The starting design is a 78-residue minibinder that lays its second strand alongside a strand of the LPS-assembly lipoprotein LptE from Pseudomonadota, with its first helix resting against a target helix. All structures and outcomes here are computed predictions, and none comes from an assay.

Target sequence: MLLKKYQRLFLLLLSLCVMNACGFKPRGALALSDEYSPVYIQQNNMFELARDIKRVLLSNKVSVAESKQSSKIQLTLITDARERRVLSVDANGRAREYLLTYKVRFSIQNNTSTIKAELAESKSNEYTIALTRSLLFDPDAVLAASTESDILYKDMRRDAARSILLKLQALSKPTRS

Starting design: SNMRVILITRDKRTGRISTLVIELNNEDEDIAVDFAKSVVRQGEGPDDEPDEEIDDEGNKILRYNIGDRDYIIYIIRQ

Structure prediction before any mutation:
């Protein structure tokens, strides 16, 4: 009698613990399969983006190769670009709002034999990410607007780095053969 | 087919709007949906499933309302 009551209470408590643990999002065992790690980042004059990507990879337990020859995946950063467009003007025709855009074009190439290496020949392996932020511009506070612009571009660059990781993860999902 | 994911985030406290657009060449709609969901989960952690709907042109729309942020995601076949 009492033992069965304690057994039910224990199972209920375990169930509650599991439910609370489900509030923590499991990210799976590894961000990329062993087939997609380590990653070599090839870039030309995109040092800040490459650094942010490296940080995102390492924080998700993905190794970064020092050379193409020691890598399983080459991530090539083709371009990054900042753009600014006027969204609205005030009564005097001065810019009131800007749309800030950060664009990244990149490619992903397998350096080793994989199931999809030969299939990738017939498919594009180049990708484009575009991020935008609005910036409210006060012509009487130009230094504050410049500082906010720099912060917004930094945030967009970090978001681009995270999106590149997510794309690598999507490509690394195993197909059940 | 080529898919475009347009992810729009609104911060309810400030009214600030942010967008992410990614072109997913030669990928299925289900892959684009999974990618879009992963973007939200990376930023928010564990969350509920989105509300899903289809617009007048047949594009899938995902909506989240999580804490101080609203998300709307368009999954567009090109």
């Amino acid at each position: 009698m009492l033992l069965k009551k304690y057994q039910r209470l224990f199972l209920l408590l375990l169930s509650l613990c599991v439910m609370n643990a489900c509030g923590f999002k499991p990210r799976g065992a590894l961000a990329l399969s062993d087939e997609y790690s380590p990653v070599y980042i090839q870039q030309n004059n995109m040092f800040e983006l490459a650094r942010d990507i490296k940080r995102v990879l390492l924080s998700n337990k993905v190794s970064v190769a020092e050379s193409k020859q020691s890598s399983k995946i080459q991530l090539t950063l083709i371009t990054d670009a900042r753009e600014r467009r006027v969204l609205s003007v005030d009564a005097n025709g001065r810019a009131r709002e800007y749309l800030l855009t950060y664009k990244v074009r990149f490619s992903i190439q397998n350096n080793t034999s994989t199931i999809k290496a030969e299939l990738a020949e017939s498919k594009s392996n180049e990708y484009t990410i575009a991020l935008t932020r609005s910036l409210l511009f006060d012509p009487d506070a130009v230094l504050a607007a410049s500082t906010e612009s720099d912060i917004l571009y930094k945030d967009m660059r970090r978001d681009a780095a995270r999106s590149i990781l997510l794309k690598l993860q999507a490509l690394s999902k195993p197909t059940r053969s | 087919s080529n898919m475009r994911v347009i992810l729009i985030t609104r911060d309810k406290r400030t009214g600030r709007i942010s967008t992410l657009v990614i072109e997913l060449n030669n990928e299925d709609e289900d892959i684009a949906v999974d990618f879009a969901k992963s973007v939200v989960r990376q930023g928010e952690g564990p969350d509920d499933e989105p509300d899903e709907e289809i617009d007048d042109e047949g594009n899938k729309i995902l909506r989240y309302n999580i804490g101080d942020r609203d998300y709307i995601i368009y999954i567009i076949r090109q």

Binder T19, V21 and E23 form backbone hydrogen bonds with target T132, A130 and T128. Between them, binder L20 and I22 lie against target L131 and I129. From the binder's helix, F35, V39 and Q42 cover target R162, L166 and K167, while binder E27, in a loop, forms a salt bridge with that same lysine.

## Design 1

E23->I + E27->D + D70->L ranks far worse than the start, and no reliable complex is predicted. Shortening binder E27 may weaken its salt bridge with target K167. However, E23 sits in the paired strand, and D70, though without a steady target contact, could matter to the binder's fold, so the cause is unresolved. The start remains the current lead.

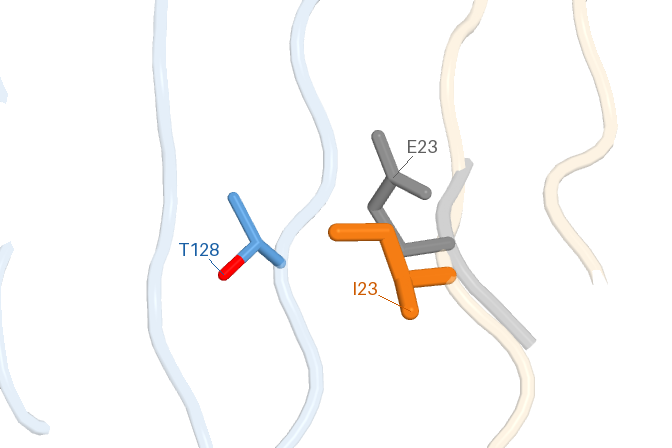
E23->I beside target T128, with the old side chain gray, the new one orange and the target blue. Each close-up shows one of several predicted models, with close polar atoms joined by dashes; the discussion ignores those that don't recur across predictions.

## Design 2

P46->L ranks about the same as the current lead and is not kept. Neither residue makes a lasting target contact from this loop. Elsewhere, binder R16 gains contact with target L152 and binder I17 hydrogen-bonds to target S134, without evident benefit.

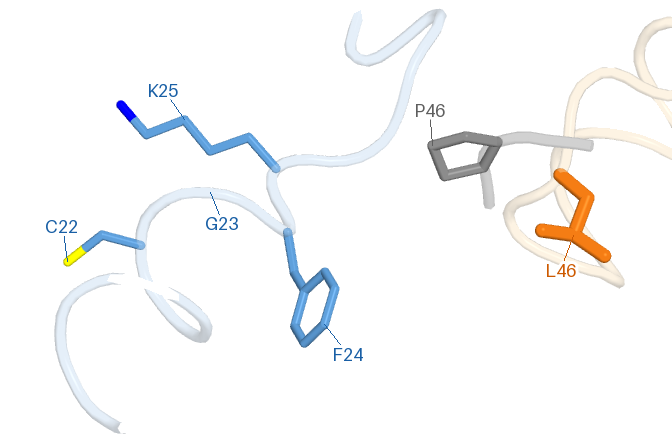
P46->L, shown with target C22, G23, F24 and K25.

## Design 3

T19->I + I22->K is a far poorer predicted binder and is dropped. It cannot be placed on the target with confidence. Isoleucine lacks the hydroxyl that binder T19 offers target T132, and lysine brings a charge to where binder I22 meets the hydrophobic target I129. Either could disrupt the strand pairing.

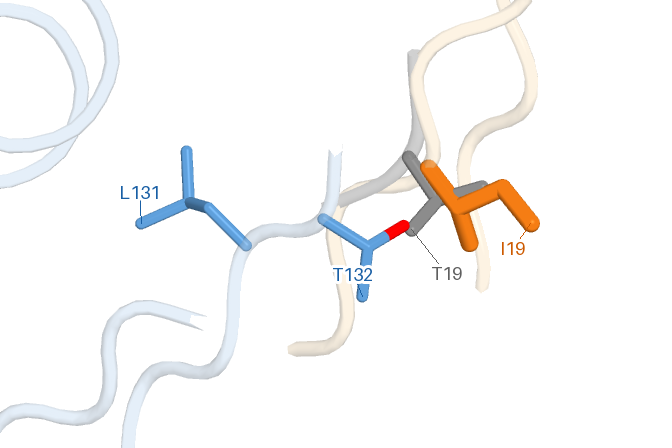
T19->I, laid onto the earlier design's pose, with target L131 and T132.

## Design 4

N25->P outperforms the current lead in silico by a large margin and replaces it. At the end of the binder's second strand, asparagine hydrogen-bonds to target S124 and the backbone of target E126. Proline gives up those bonds and rests against target E126 and Y127. Its ring probably suits the tyrosine's nonpolar surface, and its rigidity may hold the strand end in a favorable shape.

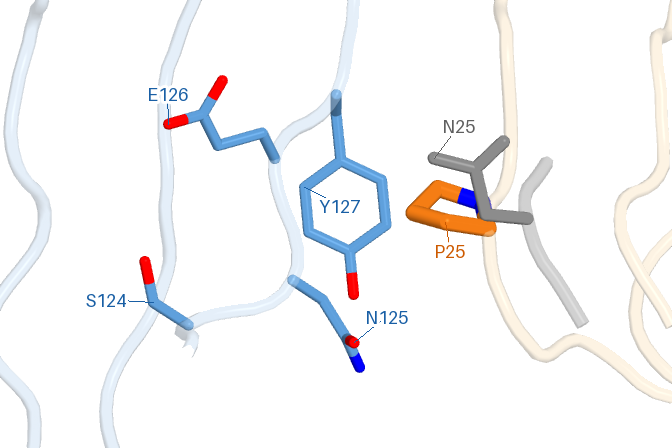
N25->P with target S124, N125, E126 and Y127.

## Design 5

T19->G + L20->R is far inferior by the score, so the current lead stands. No dependable pose emerges. Glycine removes the side-chain hydrogen bond to target T132 and tends to loosen strands, while arginine is a poor chemical match for target L131, which leucine covers. Their effects cannot be separated.

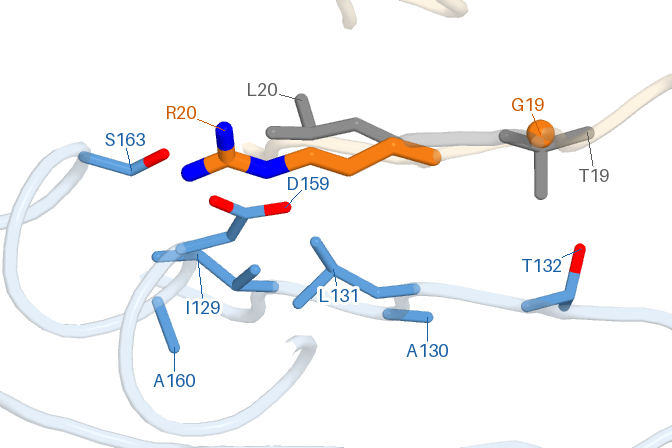
T19->G + L20->R, laid onto the earlier design's pose, with target I129 through T132, D159, A160 and S163.

## Design 6

S18->D + Q42->W ranks better and becomes the current lead. On the binder's strand, D18 retains serine's contact with target R133 and adds a salt bridge to it. On the binder's helix, Q42 by now only grazes target R162 and L166, whereas tryptophan spreads across target N60, R162, L165 and L166. Both the charge pairing and the broader packing plausibly help, but neither is tested alone.

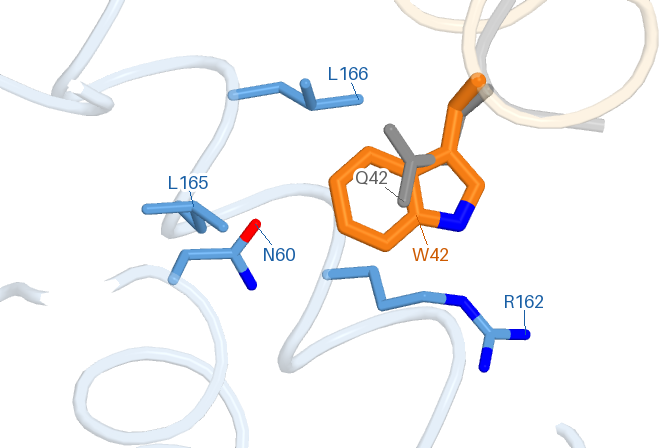
Q42->W with target N60, R162, L165 and L166.

## Design 7

L20->A + I22->V + S38->L underperforms in silico and is set aside. Alanine scarcely reaches target L131, against which leucine sits closely, while valine still meets target I129. Binder L38 extends serine's faint contact with target L166 into packing against target L166, Q169 and A170. Lost hydrophobic contact on the strand may outweigh that addition, although L38 could itself be unhelpful.

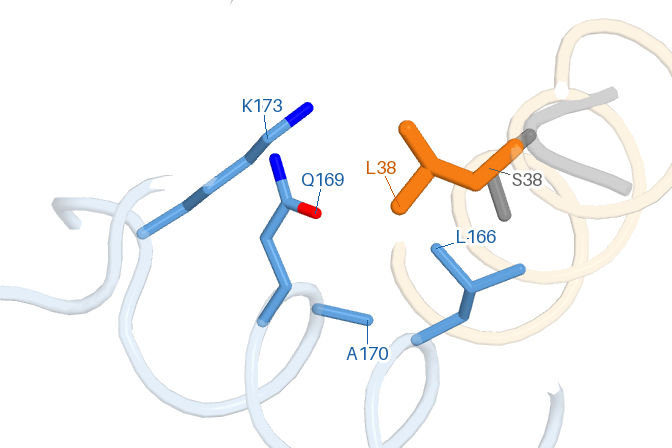
S38->L with target L166, Q169, A170 and K173.

## Design 8

G43->R gives a better predicted binder and is carried forward. Glycine makes no persistent target contact from this position in the binder's helix, but arginine reaches target D159 and forms a salt bridge. That pairing is the likely benefit, and replacing a flexible glycine may also steady the helix.

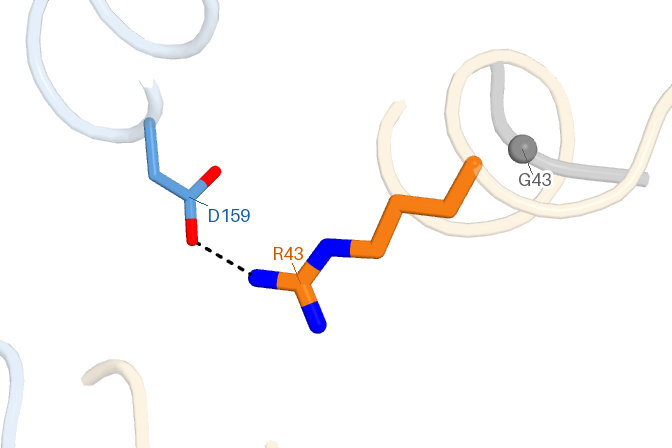
G43->R with target D159.

## Design 9

With L24->W, the design ranks worse, and leucine stays. Both side chains lie against target Y127 and K167, so the larger ring finds no new partner. Meanwhile, binder E23 loses its packing with target T128, and binder P25 its packing with target E126. The extra bulk seems to push its strand neighbors out of place.

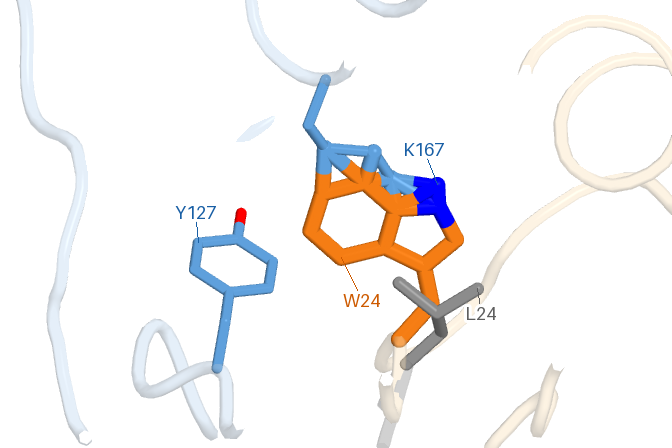
L24->W with target Y127 and K167.

## Design 10

L24->S + N26->E + F35->I is superior by the score, and all three changes enter the current lead. Binder S24 keeps contact with target Y127 and hydrogen-bonds to target K167. In the loop, binder E26 settles against target S124, which asparagine only brushes. On the helix, binder I35 contacts target K167 and A170, where phenylalanine covers target S163, L166 and K167.

Elsewhere, binder D34 gains a salt bridge with target K173 and binder S38 meets target L166, though binder E23 loses packing with target T128. The smaller residues at 24 and 35 may let the helix seat differently, but no single change can take the credit.

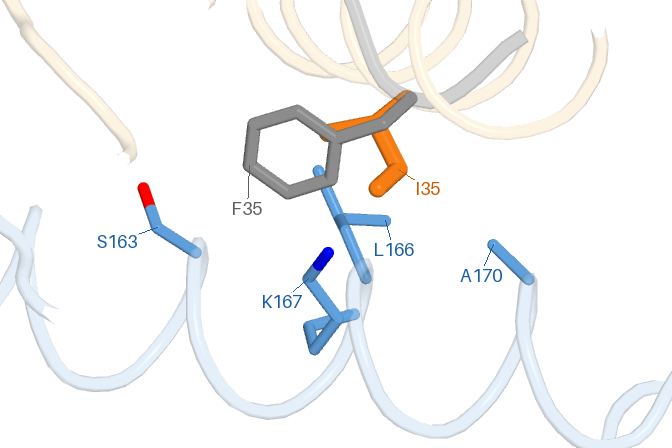
F35->I with target S163, L166, K167 and A170.

## Design 11

E23->R + I35->V + R43->Y comes out roughly level with the current lead and is not adopted. The backbone bond to target T128 survives the charge reversal at binder position 23. Valine keeps target K167 but loses A170, and binder W42 loses target N60. Tyrosine replaces the salt bridge to target D159 with a hydrogen bond and packing, which may be an adequate substitute, although gains and losses could also be cancelling.

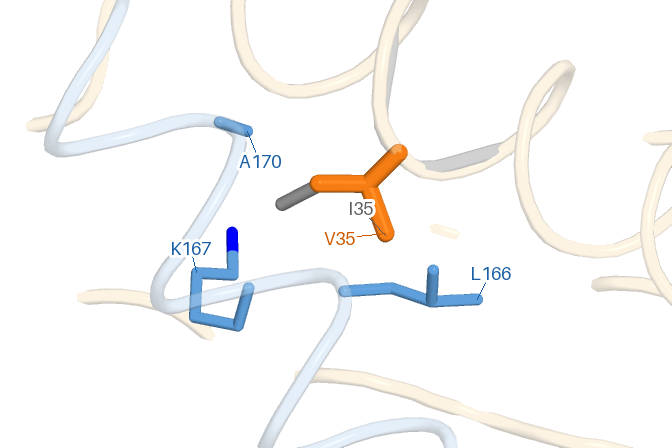
I35->V with target L166, K167 and A170.

## Design 12

P25->N, which restores the starting residue, is a poorer predicted binder, so proline is retained. The ring by now lies along target S124, N125, E126 and Y127, while asparagine makes only a backbone hydrogen bond with target E126. As in design 4, close fit and rigidity appear to be worth more here than hydrogen bonding.

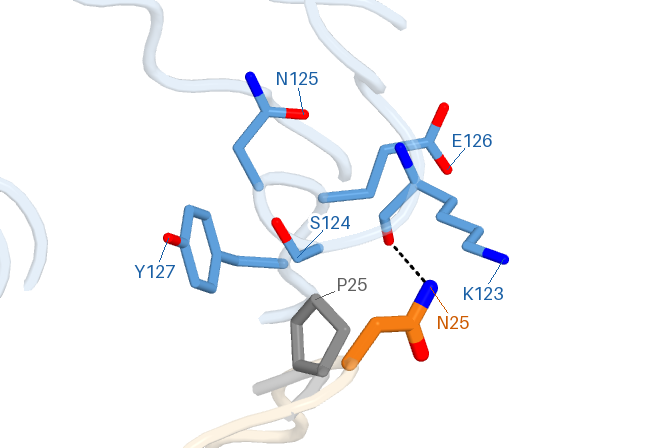
P25->N with target K123, S124, N125, E126 and Y127.

## Design 13

E23->T leaves the ranking essentially unchanged, and the current lead keeps glutamate. Both residues pair with target T128 through the backbone, which probably explains why the choice of side chain matters little.

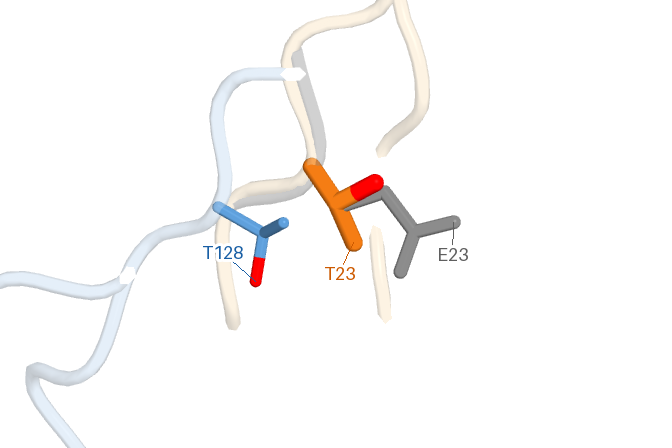
E23->T with target T128.

## Design 14

T19->V + R43->K is inferior by the score and is discarded. Valine resembles threonine in shape and preserves the backbone pairing with target T132, but loses the side-chain hydrogen bond. Lysine keeps arginine's charge, yet misses target D159 and sits near the positive target R133, where repulsion is likely. Each seemingly conservative change removes a polar contact, and either may account for the drop.

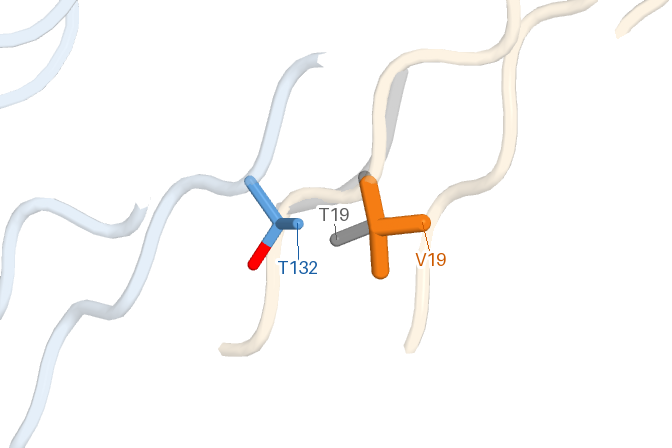
T19->V with target T132.

## Design 15

T19->H + E27->L ranks far worse and is not taken up. With no trustworthy pose, only the old contacts offer clues. Histidine may be too bulky to reproduce threonine's bond to target T132, and leucine cannot form glutamate's salt bridge with target K167.

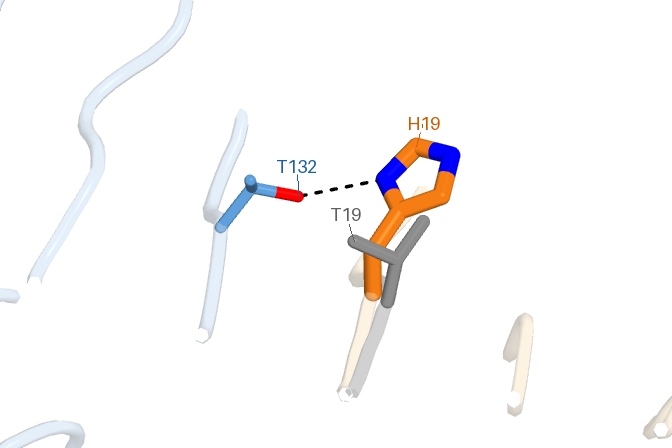
T19->H, laid onto the earlier design's pose, with target T132.

## Design 16

E26->Q is on a par with the current lead, which stays in place. Glutamate rests on target S124, while glutamine only skims target N125. Neither the charge nor the packing of this binder loop residue seems important.

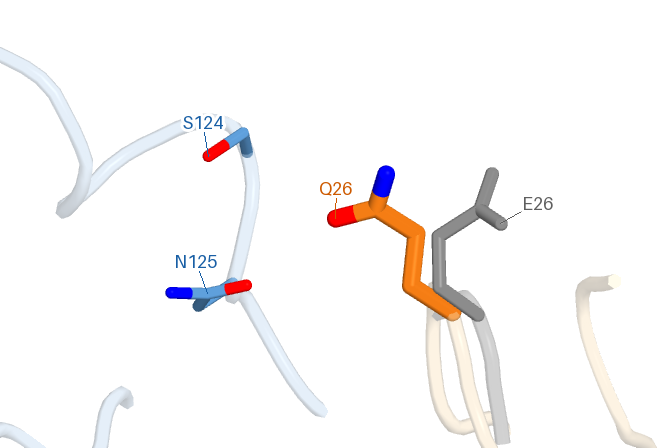
E26->Q with target S124 and N125.

## What the predictions favor

Design 10 is the best overall and ranks far better than the start, with a confidently predicted interface. It carries S18->D + L24->S + N25->P + N26->E + F35->I + Q42->W + G43->R.

Final design: SNMRVILITRDKRTGRIDTLVIESPEEDEDIAVDIAKSVVRWREGPDDEPDEEIDDEGNKILRYNIGDRDYIIYIIRQ

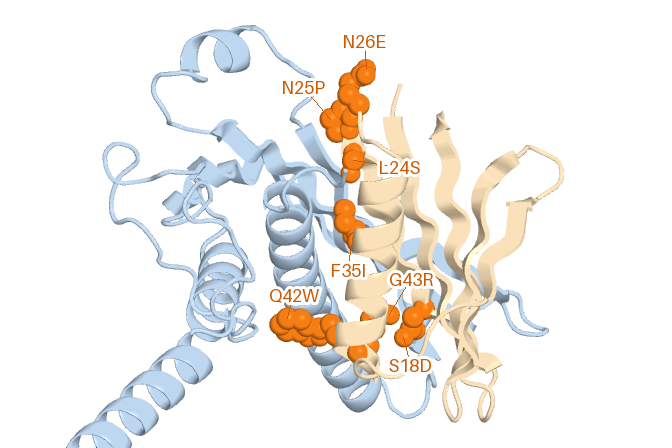
The final complex, with the target pale blue, the binder pale orange and side chains that differ from the start as orange spheres.

The predictions favor a binder strand paired with target T128 through T132, with hydrophobic L20 and I22 covering target L131 and I129, and the hydroxyl of binder T19 reaching target T132. Single changes give the clearest support to proline at binder position 25, against target Y127, and arginine at 43, opposite target D159.

Combined changes support an acid at binder position 18 for target R133, a broad aromatic at 42 over target R162, L165 and L166, a small polar residue at 24 and a compact hydrophobic one at 35. Binder E27 appears worth keeping for target K167, while binder positions 23 and 26 tolerate other polar residues.

The predictions disfavor tryptophan at binder position 24 and asparagine at 25. They also argue against replacing T19 or E27, putting a positive charge at 20 or 22, trimming L20 or using lysine at 43, although each of those warnings rests on designs with several changes.